Q: The target is a HicB-like antitoxin domain-containing protein: MKRKKKIKKNIFNYTVIFEPAKEGGFIIHVPALPGCHTQGETLDEAYQMAQDAIYGYIKTLQQMRKEVPIEVGDSIVARIPVKI
The starting binder is a nanobody, numbered sequentially along its chain: QVQLVESGGGLVQAGGSLRLSCAASGRTSSLNSMGWFRQAQGKEREFVATIWLRYDRPYYTNSVKGRFTISRDDATNTVYLQMNSLKPEDTAIYYCAAQDKRRKYVGYLPPIYDYWGQGTQVTVSS

In silico complex, binder last:
């Protein structure tokens, strides 16, 4: 028996950028969620703080009855060397 | 437990400048960020700028980048918004807002700001 595949929007994936801070630890950037920033003293803590911050941001948008930005997959992040 | 008082609003011609001040009093050591929102007549309150106090890091909405500068004076618990190259579209009530350290993130959304000032009117004439 074949079942029609159903896409659920209950789990979202967001790209997170970890920026080392001069004060120590990491500052978190979430490109798809403007104004969603957090931090952690270690990379493991910063990862967990990013999950919490993204959740809080999304819940706040829902309370404001605003559309939640969704990051569509297949993006690639790369560092490209350039000789000038 | 934190009180915010804005000043510096007024009437200015397009292309002009204004500097807003926001003095914080009370338990100011508990603050994570301080910043500015604005609300034009008939519109929702929108983010303008905030400064993440621990990192001394400013964030701006796109429409004000290069024109507005947020800064602070920790000795007086005061945050400033220097507004240059003002446009009629900048006309609004400007609110100072501050976020308590209990928040897990710094952001642009009004509901994550715990303290609000009374607002100061900025009017930019053409």
């Amino acid at each position: 028996m074949k079942r029609k595949k159903k896409i659920k929007k209950n789990i979202f994936n967001y790209t997170v950028i970890f920026e080392p801070a001069k004060e120590g630890g990491f500052i978190i950037h979430v490109p798809a969620l403007p104004g969603c920033h957090t931090q952690g003293e270690t990379l493991d803590e910063a990862y967990q703080m990013a999950q919490d911050a993204i959740y809080g941001y999304i819940k706040t948008l829902q309370q404001m009855r605003k559309e939640v930005p969704i990051e569509v997959g297949d993006s690639i992040v790369a560092r490209i060397p350039v000789k000038i | 437990q934190v009180q915010l008082v804005e000043s510096g609003g007024g009437l200015v011609q397009a292309g002009g400048s204004l500097r807003l001040s926001c003095a914080a009093s009370g338990r100011t050591s508990s603050l994570n960020s301080m910043g500015w929102f604005r609300q034009a007549q008939g519109k929702e309150r929108e983010f303008v700028a905030t400064i993440w106090l621990r990192y001394d890091r400013p964030y701006y909405t796109n429409s004000v980048k290069g024109r507005f500068t947020i800064s602070r004076d920790d000795a007086t618990n005061t945050v400033y918004l220097q507004m240059n190259s003002l446009k009629p579209e900048d006309t609004a009530i400007y609110y100072c807002a501050a976020q308590d350290k209990r928040r897990k993130y710094v952001g642009y959304l009004p509901p994550i700001y715990d303290y609000w000032g009374q607002g100061t009117q900025v009017t930019v004439s053409s």

A: Every structure and outcome here is computed, and none has been confirmed by experiment.

Q: Should the binder's Y105R variant, in CDR3, bind worse than the starting design?

A: No, it is predicted to bind about the same. Arginine rests against target A53 and G56 as tyrosine does, suggesting that this contact needs no ring. Binder L109 loses touch with target M64, and the start remains the running best.

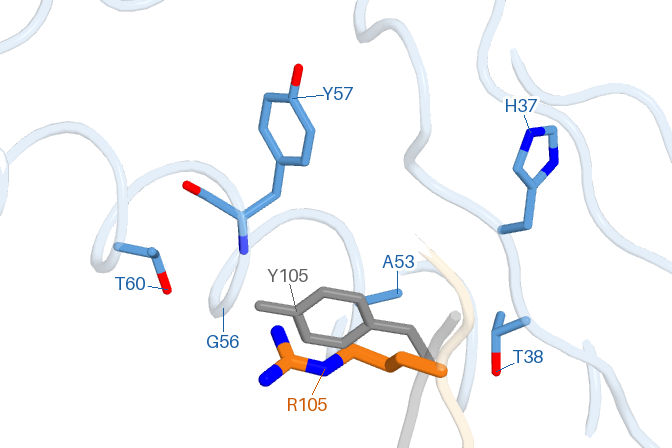
Y105R near target A53 and G56, with the old side chain gray, the new one orange and target residues blue. Throughout, dashed lines are the polar contacts of just the one model drawn; the description keeps to bonds found in a majority of the models.

Q: Should I expect R54Y, in CDR2, to leave binding intact or change it?

A: Leave it intact, by the prediction. A salt bridge with target E41 gives way to packing against target E23, apparently an even trade, and the change is not kept.

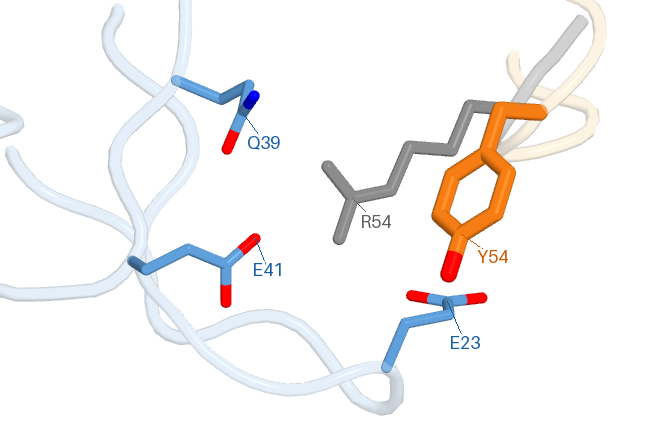
R54Y beside target E23, Q39 and E41.

Q: After Y55R, next door, does the binder bind more or less avidly?

A: Apparently neither; modelled binding looks unchanged. Tyrosine lies against target A21, E23, I27 and Q39, hydrogen bonding to the last. Arginine keeps the I27 and Q39 contacts, forms salt bridges with target E23 and E41, and bonds to the backbone of target G24. The extra polar contacts bring no net benefit, so tyrosine stays.

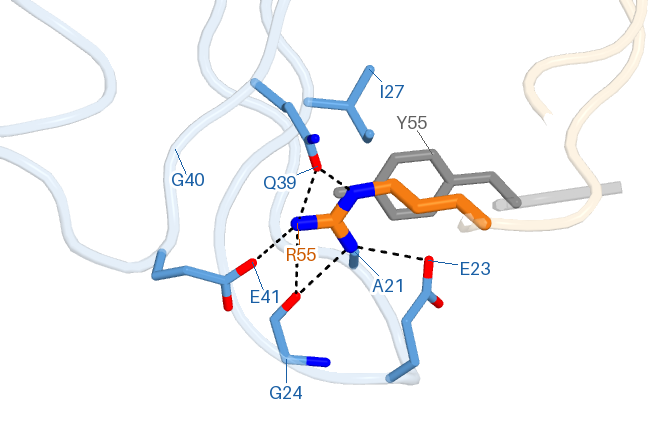
Y55R among target E23, G24, I27, Q39 and E41.

Q: Assess whether P111T, in CDR3, damages binding.

A: It does; predicted binding suffers. Proline sits against T60 and M64 on a target helix. The variant cannot be placed reliably, so its contacts are unknown, but proline's rigid ring may supply both a nonpolar surface and the loop's shape.

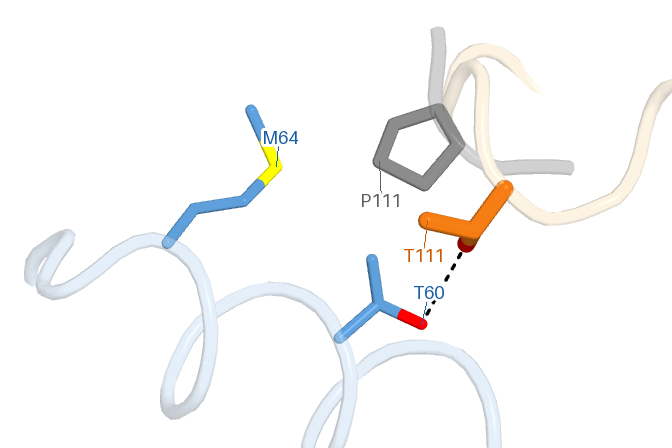
P111T with target T60 and M64.

Q: Does V106T, also in CDR3, lose or gain affinity relative to the running best?

A: Neither gain nor loss is predicted. Both residues make a backbone-to-backbone hydrogen bond with target H37. Threonine branches much as valine does, which probably makes it an easy substitute. Valine stays.

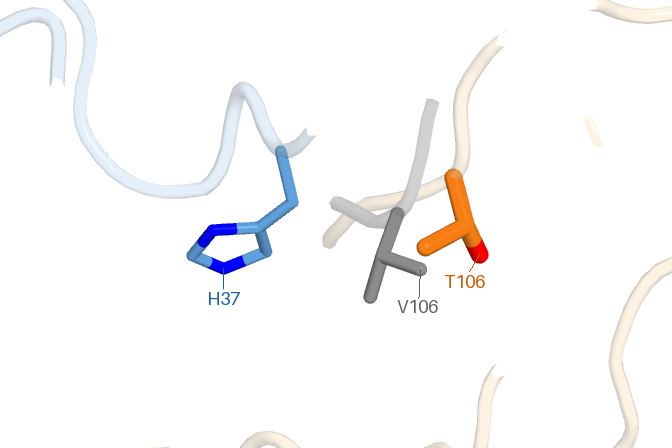
V106T beside target H37.

Q: Is P110R, further along that loop, likely to gain or lose affinity?

A: It is predicted to lose a great deal. Proline only grazes target M64, yet the variant has no dependable binding position. Proline's role may be to shape the loop for its neighbours, binder L109 and P111.

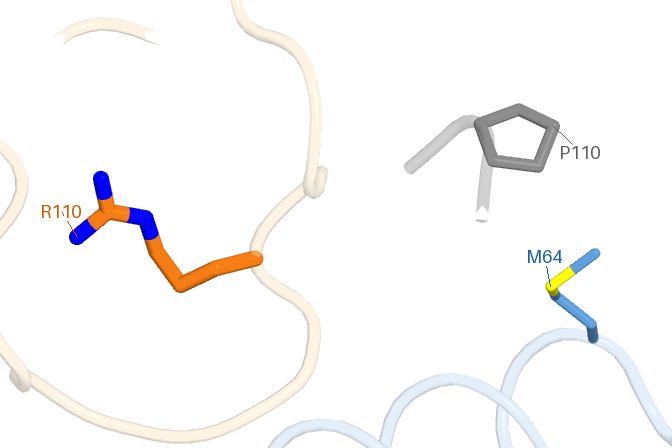
P110R laid onto the earlier design's pose, near target M64.

Q: Should Y55I bind worse than the running best?

A: No, the expected binding is about the same, and the change is not kept. Isoleucine still touches target E23 and I27 but gives up A21 and Q39, while binder R54 loses its salt bridge to target E41. Those lost contacts seem dispensable here.

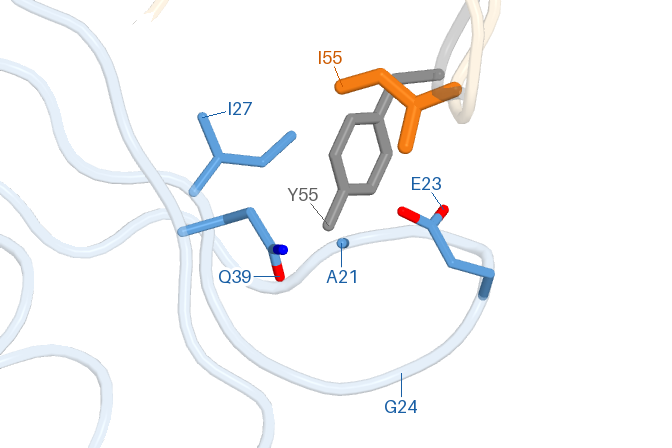
Y55I with target A21, E23, I27 and Q39.

Q: Would V106K leave binding intact or change it?

A: Change it, much for the worse, in the prediction. No trustworthy complex emerges, so the fate of the backbone bond to target H37 is unknown. Since threonine is tolerated, lysine's length or charge may be the difficulty.

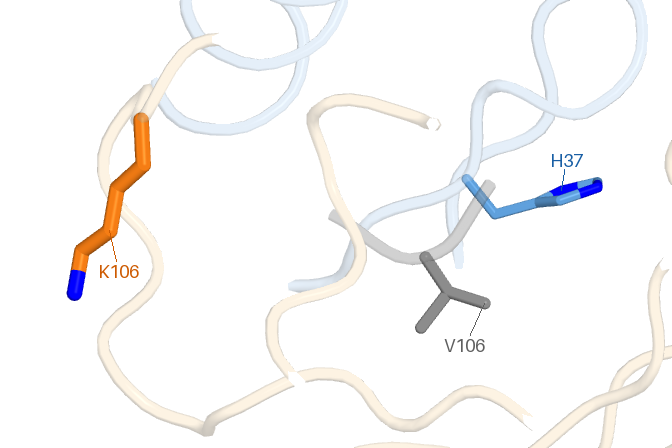
V106K laid onto the earlier design's pose, beside target H37.

Q: After G107T, in CDR3, is binding more or less avid?

A: More avid, the prediction suggests, and this becomes the running best. Glycine brushes target G35, threonine brushes target Y57 as well, and binder Y105 gains contact with target D52. Such light contacts explain little; replacing a flexible glycine may steady the loop.

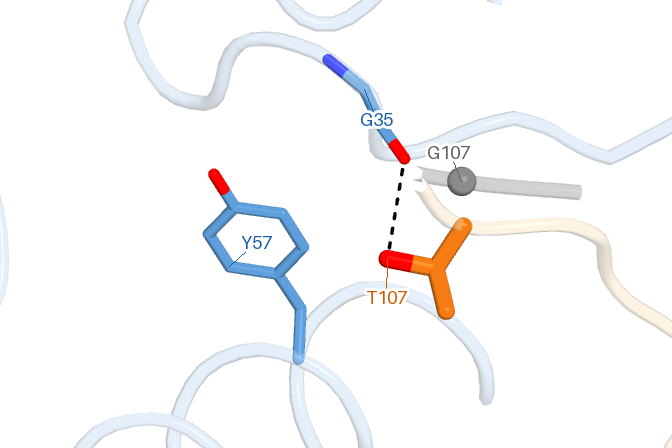
G107T near target G35 and Y57.

Q: Assess whether R54K+Y55Q+V106A damages binding.

A: It does; computed binding suffers badly, and the set is dropped. Binder K54 has no lasting contact to replace the salt bridge with target E41. Binder Q55 hydrogen bonds to target Q39, where tyrosine packs in the running best, and A106 keeps the backbone bond to target H37. Small losses may add up, but no single change can be blamed.

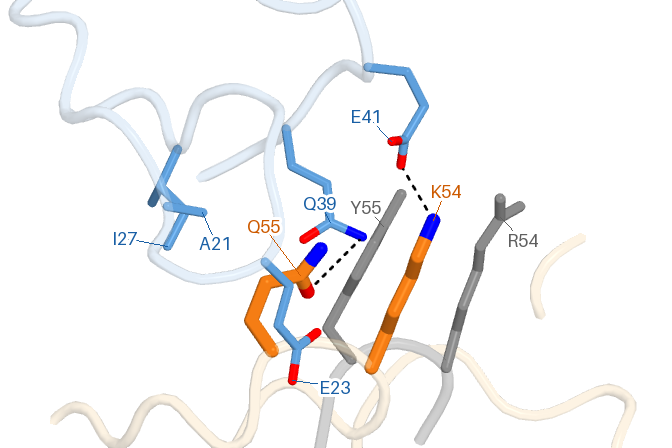
Y55Q and R54K with target E23, I27, Q39 and E41.

Q: Does Q99I+K104R+Y108W, all in CDR3, lose or gain affinity?

A: It gains predicted affinity, and all three changes are carried forward. Binder R104 keeps lysine's backbone hydrogen bond to target T38 and its contact with target M49, and adds a salt bridge to target E45. Binder W108 still covers target P34 and G35 and bonds to the G35 backbone, but loses tyrosine's contacts with target H37. Binder position 99 has no stable contact either way. In CDR2, W52 and Y55 gain packing against target I27, while R57 loses its contacts with target E23, I27 and Q39. The new salt bridge may help, though no change is isolated.

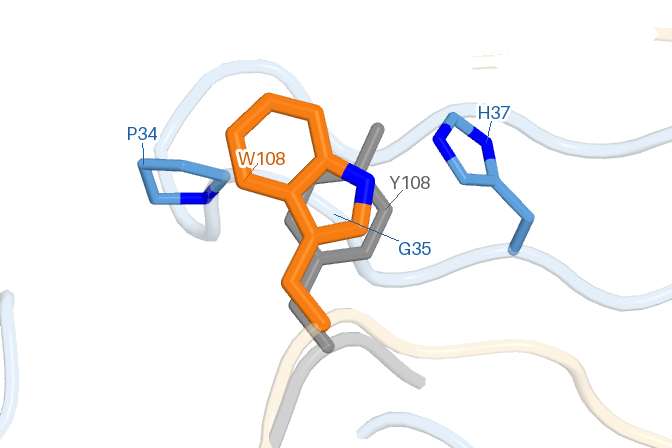
Y108W with target P34, G35 and H37.

Q: Is R54N+Y55F+R104L likely to gain or lose affinity?

A: Likely to lose, and by a wide predicted margin. Binder N54 and L104 give up the salt bridges to target E41 and E45. Binder F55 keeps the ring's packing but lacks the hydroxyl to bond with target Q39. Removing these polar contacts together may cost more than the interface can absorb.

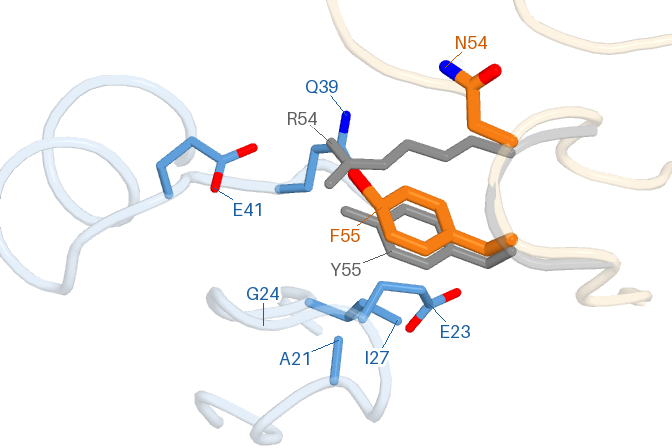
Y55F and R54N with target E23, I27, Q39 and E41.

Q: Should I112L, in CDR3, bind worse than the running best?

A: No, it is predicted to bind better, and it becomes the running best. Both side chains lean on target T60, and binder Y105 loses contact with target A53. The contacts don't explain the gain; leucine's different branching may fit the helix better.

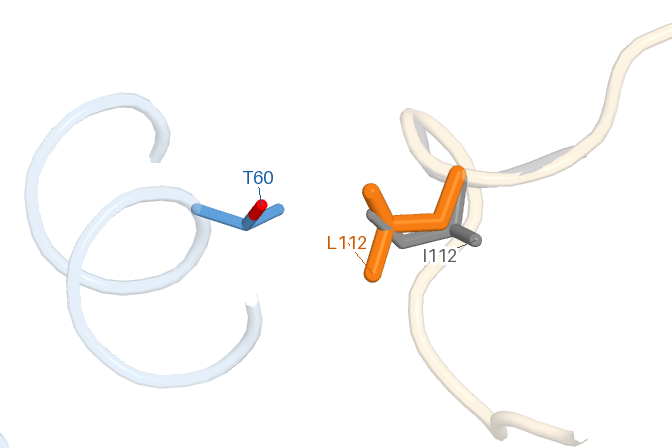
I112L beside target T60.

Q: Should I expect Y59R+Y105F+P110K to leave binding intact or change it?

A: Change it, with a steep predicted decline. In the running best, Y59 in CDR2 lies against target H37, binder Y105 skims target H37 and T38, and binder P110 skims target M64. The variant's placement is too uncertain to give contacts. The result echoes P110R, making the lost proline a suspect, but the other changes may contribute.

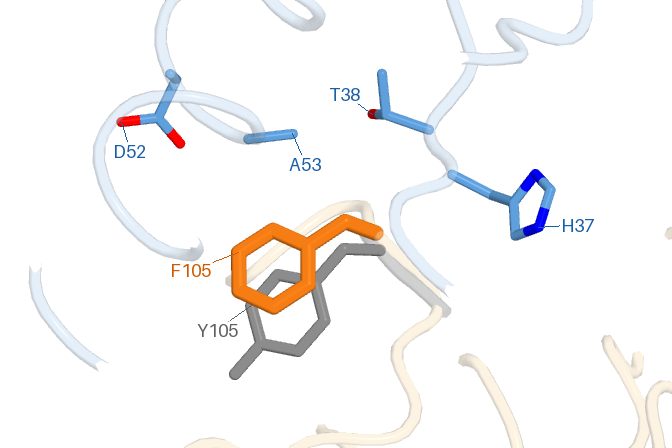
Y105F with target H37, T38, D52 and A53.

Q: After R104Y+W108F+L109P, does the binder bind more or less avidly?

A: Far less avidly, as modelled. Binder Y104 lies against target D52 and A53, giving up arginine's links to target T38, E45 and M49. Binder F108 reaches target Y57 but loses the backbone bond to target G35. Binder P109 keeps leucine's contacts with target Y57 and T60 but misses L61. Losing both backbone bonds suggests a shifted loop, though which change is responsible is unclear.

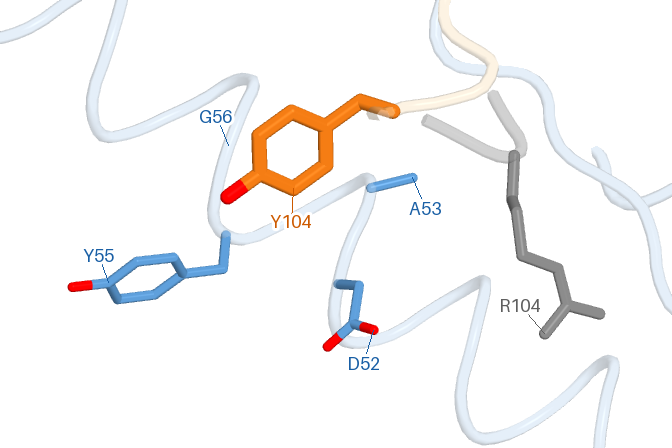
R104Y, with the old binder laid onto the new pose, near target D52, A53, Y55 and G56.

Q: Assess whether R54T+Y59L+L109I damages binding.

A: It does; predicted binding falls sharply. Binder T54 loses the salt bridge to target E41, and L59 scarcely reaches target H37. Binder I109 still meets target Y57, T60 and L61. New contacts from binder W52 and R57 do not make up the difference. Losing the ring against the histidine may matter, but it is not tested alone.

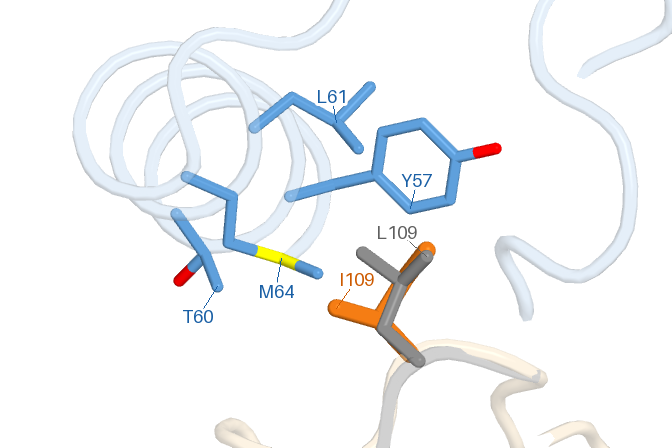
L109I with target Y57, T60, L61 and M64.

Q: Does R54S+Y55W+L109N lose or gain affinity relative to the running best?

A: It loses heavily in predicted affinity, and no reliable arrangement of the complex appears. Serine cannot form the salt bridge to target E41, tryptophan adds bulk where tyrosine meets target I27 and Q39, and polar asparagine seems a poor match for the patch around target Y57 and L61. Any of these could contribute.

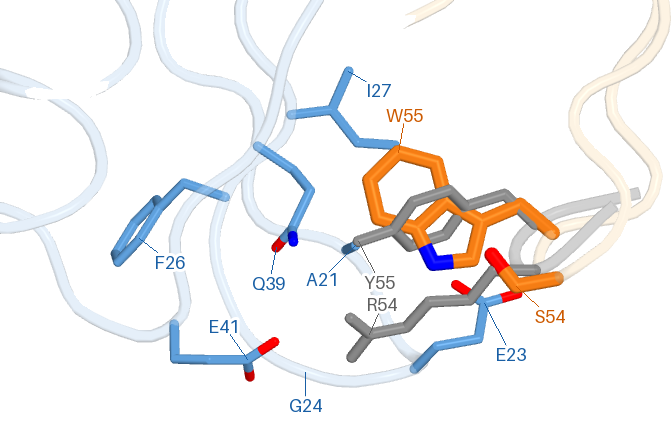
Y55W and R54S laid onto the earlier design's pose, near target E23, I27, Q39 and E41.

Q: Which design is best overall?

A: The one carrying Q99I+K104R+G107T+Y108W+I112L, all in CDR3, which is predicted to bind far better than the start, with a confidently modelled interface.
Its sequence is: QVQLVESGGGLVQAGGSLRLSCAASGRTSSLNSMGWFRQAQGKEREFVATIWLRYDRPYYTNSVKGRFTISRDDATNTVYLQMNSLKPEDTAIYYCAAIDKRRRYVTWLPPLYDYWGQGTQVTVSS

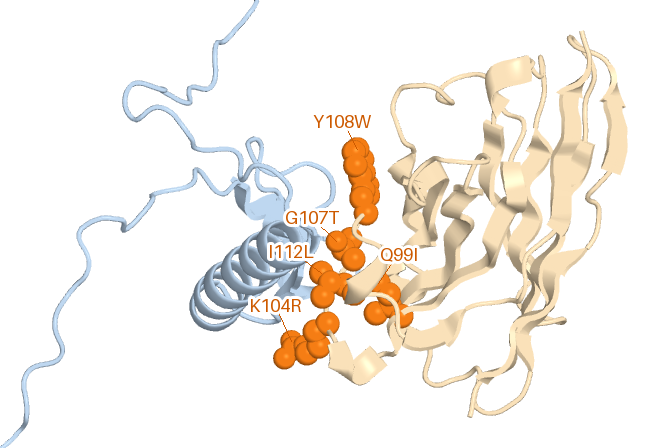
The whole final complex, with the target pale blue, the binder pale orange and side chains that differ from the start as orange spheres.

Q: What does this target want from a binder?

A: The predictions favor a CDR3 that hydrogen bonds along target G35, H37 and T38. That means a compact valine or threonine at binder 106, and threonine over glycine at 107, where it bonds to the target G35 backbone in the final complex. Binder R104 reaching target E45 and W108 covering target P34 and G35 are favored as a set with I99. The target helix bearing Y57, T60, L61 and M64 appears to suit nonpolar partners: binder L109, P111 and L112, with P110 probably holding their shape.

In CDR2, the favored design sets W52 against target I27, T38 and Q39, and Y59 against target H37. Binder R54 and R57 pair with target E41 and E19, and framework E44 with target K66, although binder E44, W52 and R57 are never varied.

Binder positions 54, 55 and 105 tolerate the single changes tried. The predictions argue against replacing proline 110 or 111, putting lysine at 106, or giving up several salt bridges and hydrogen bonds at once.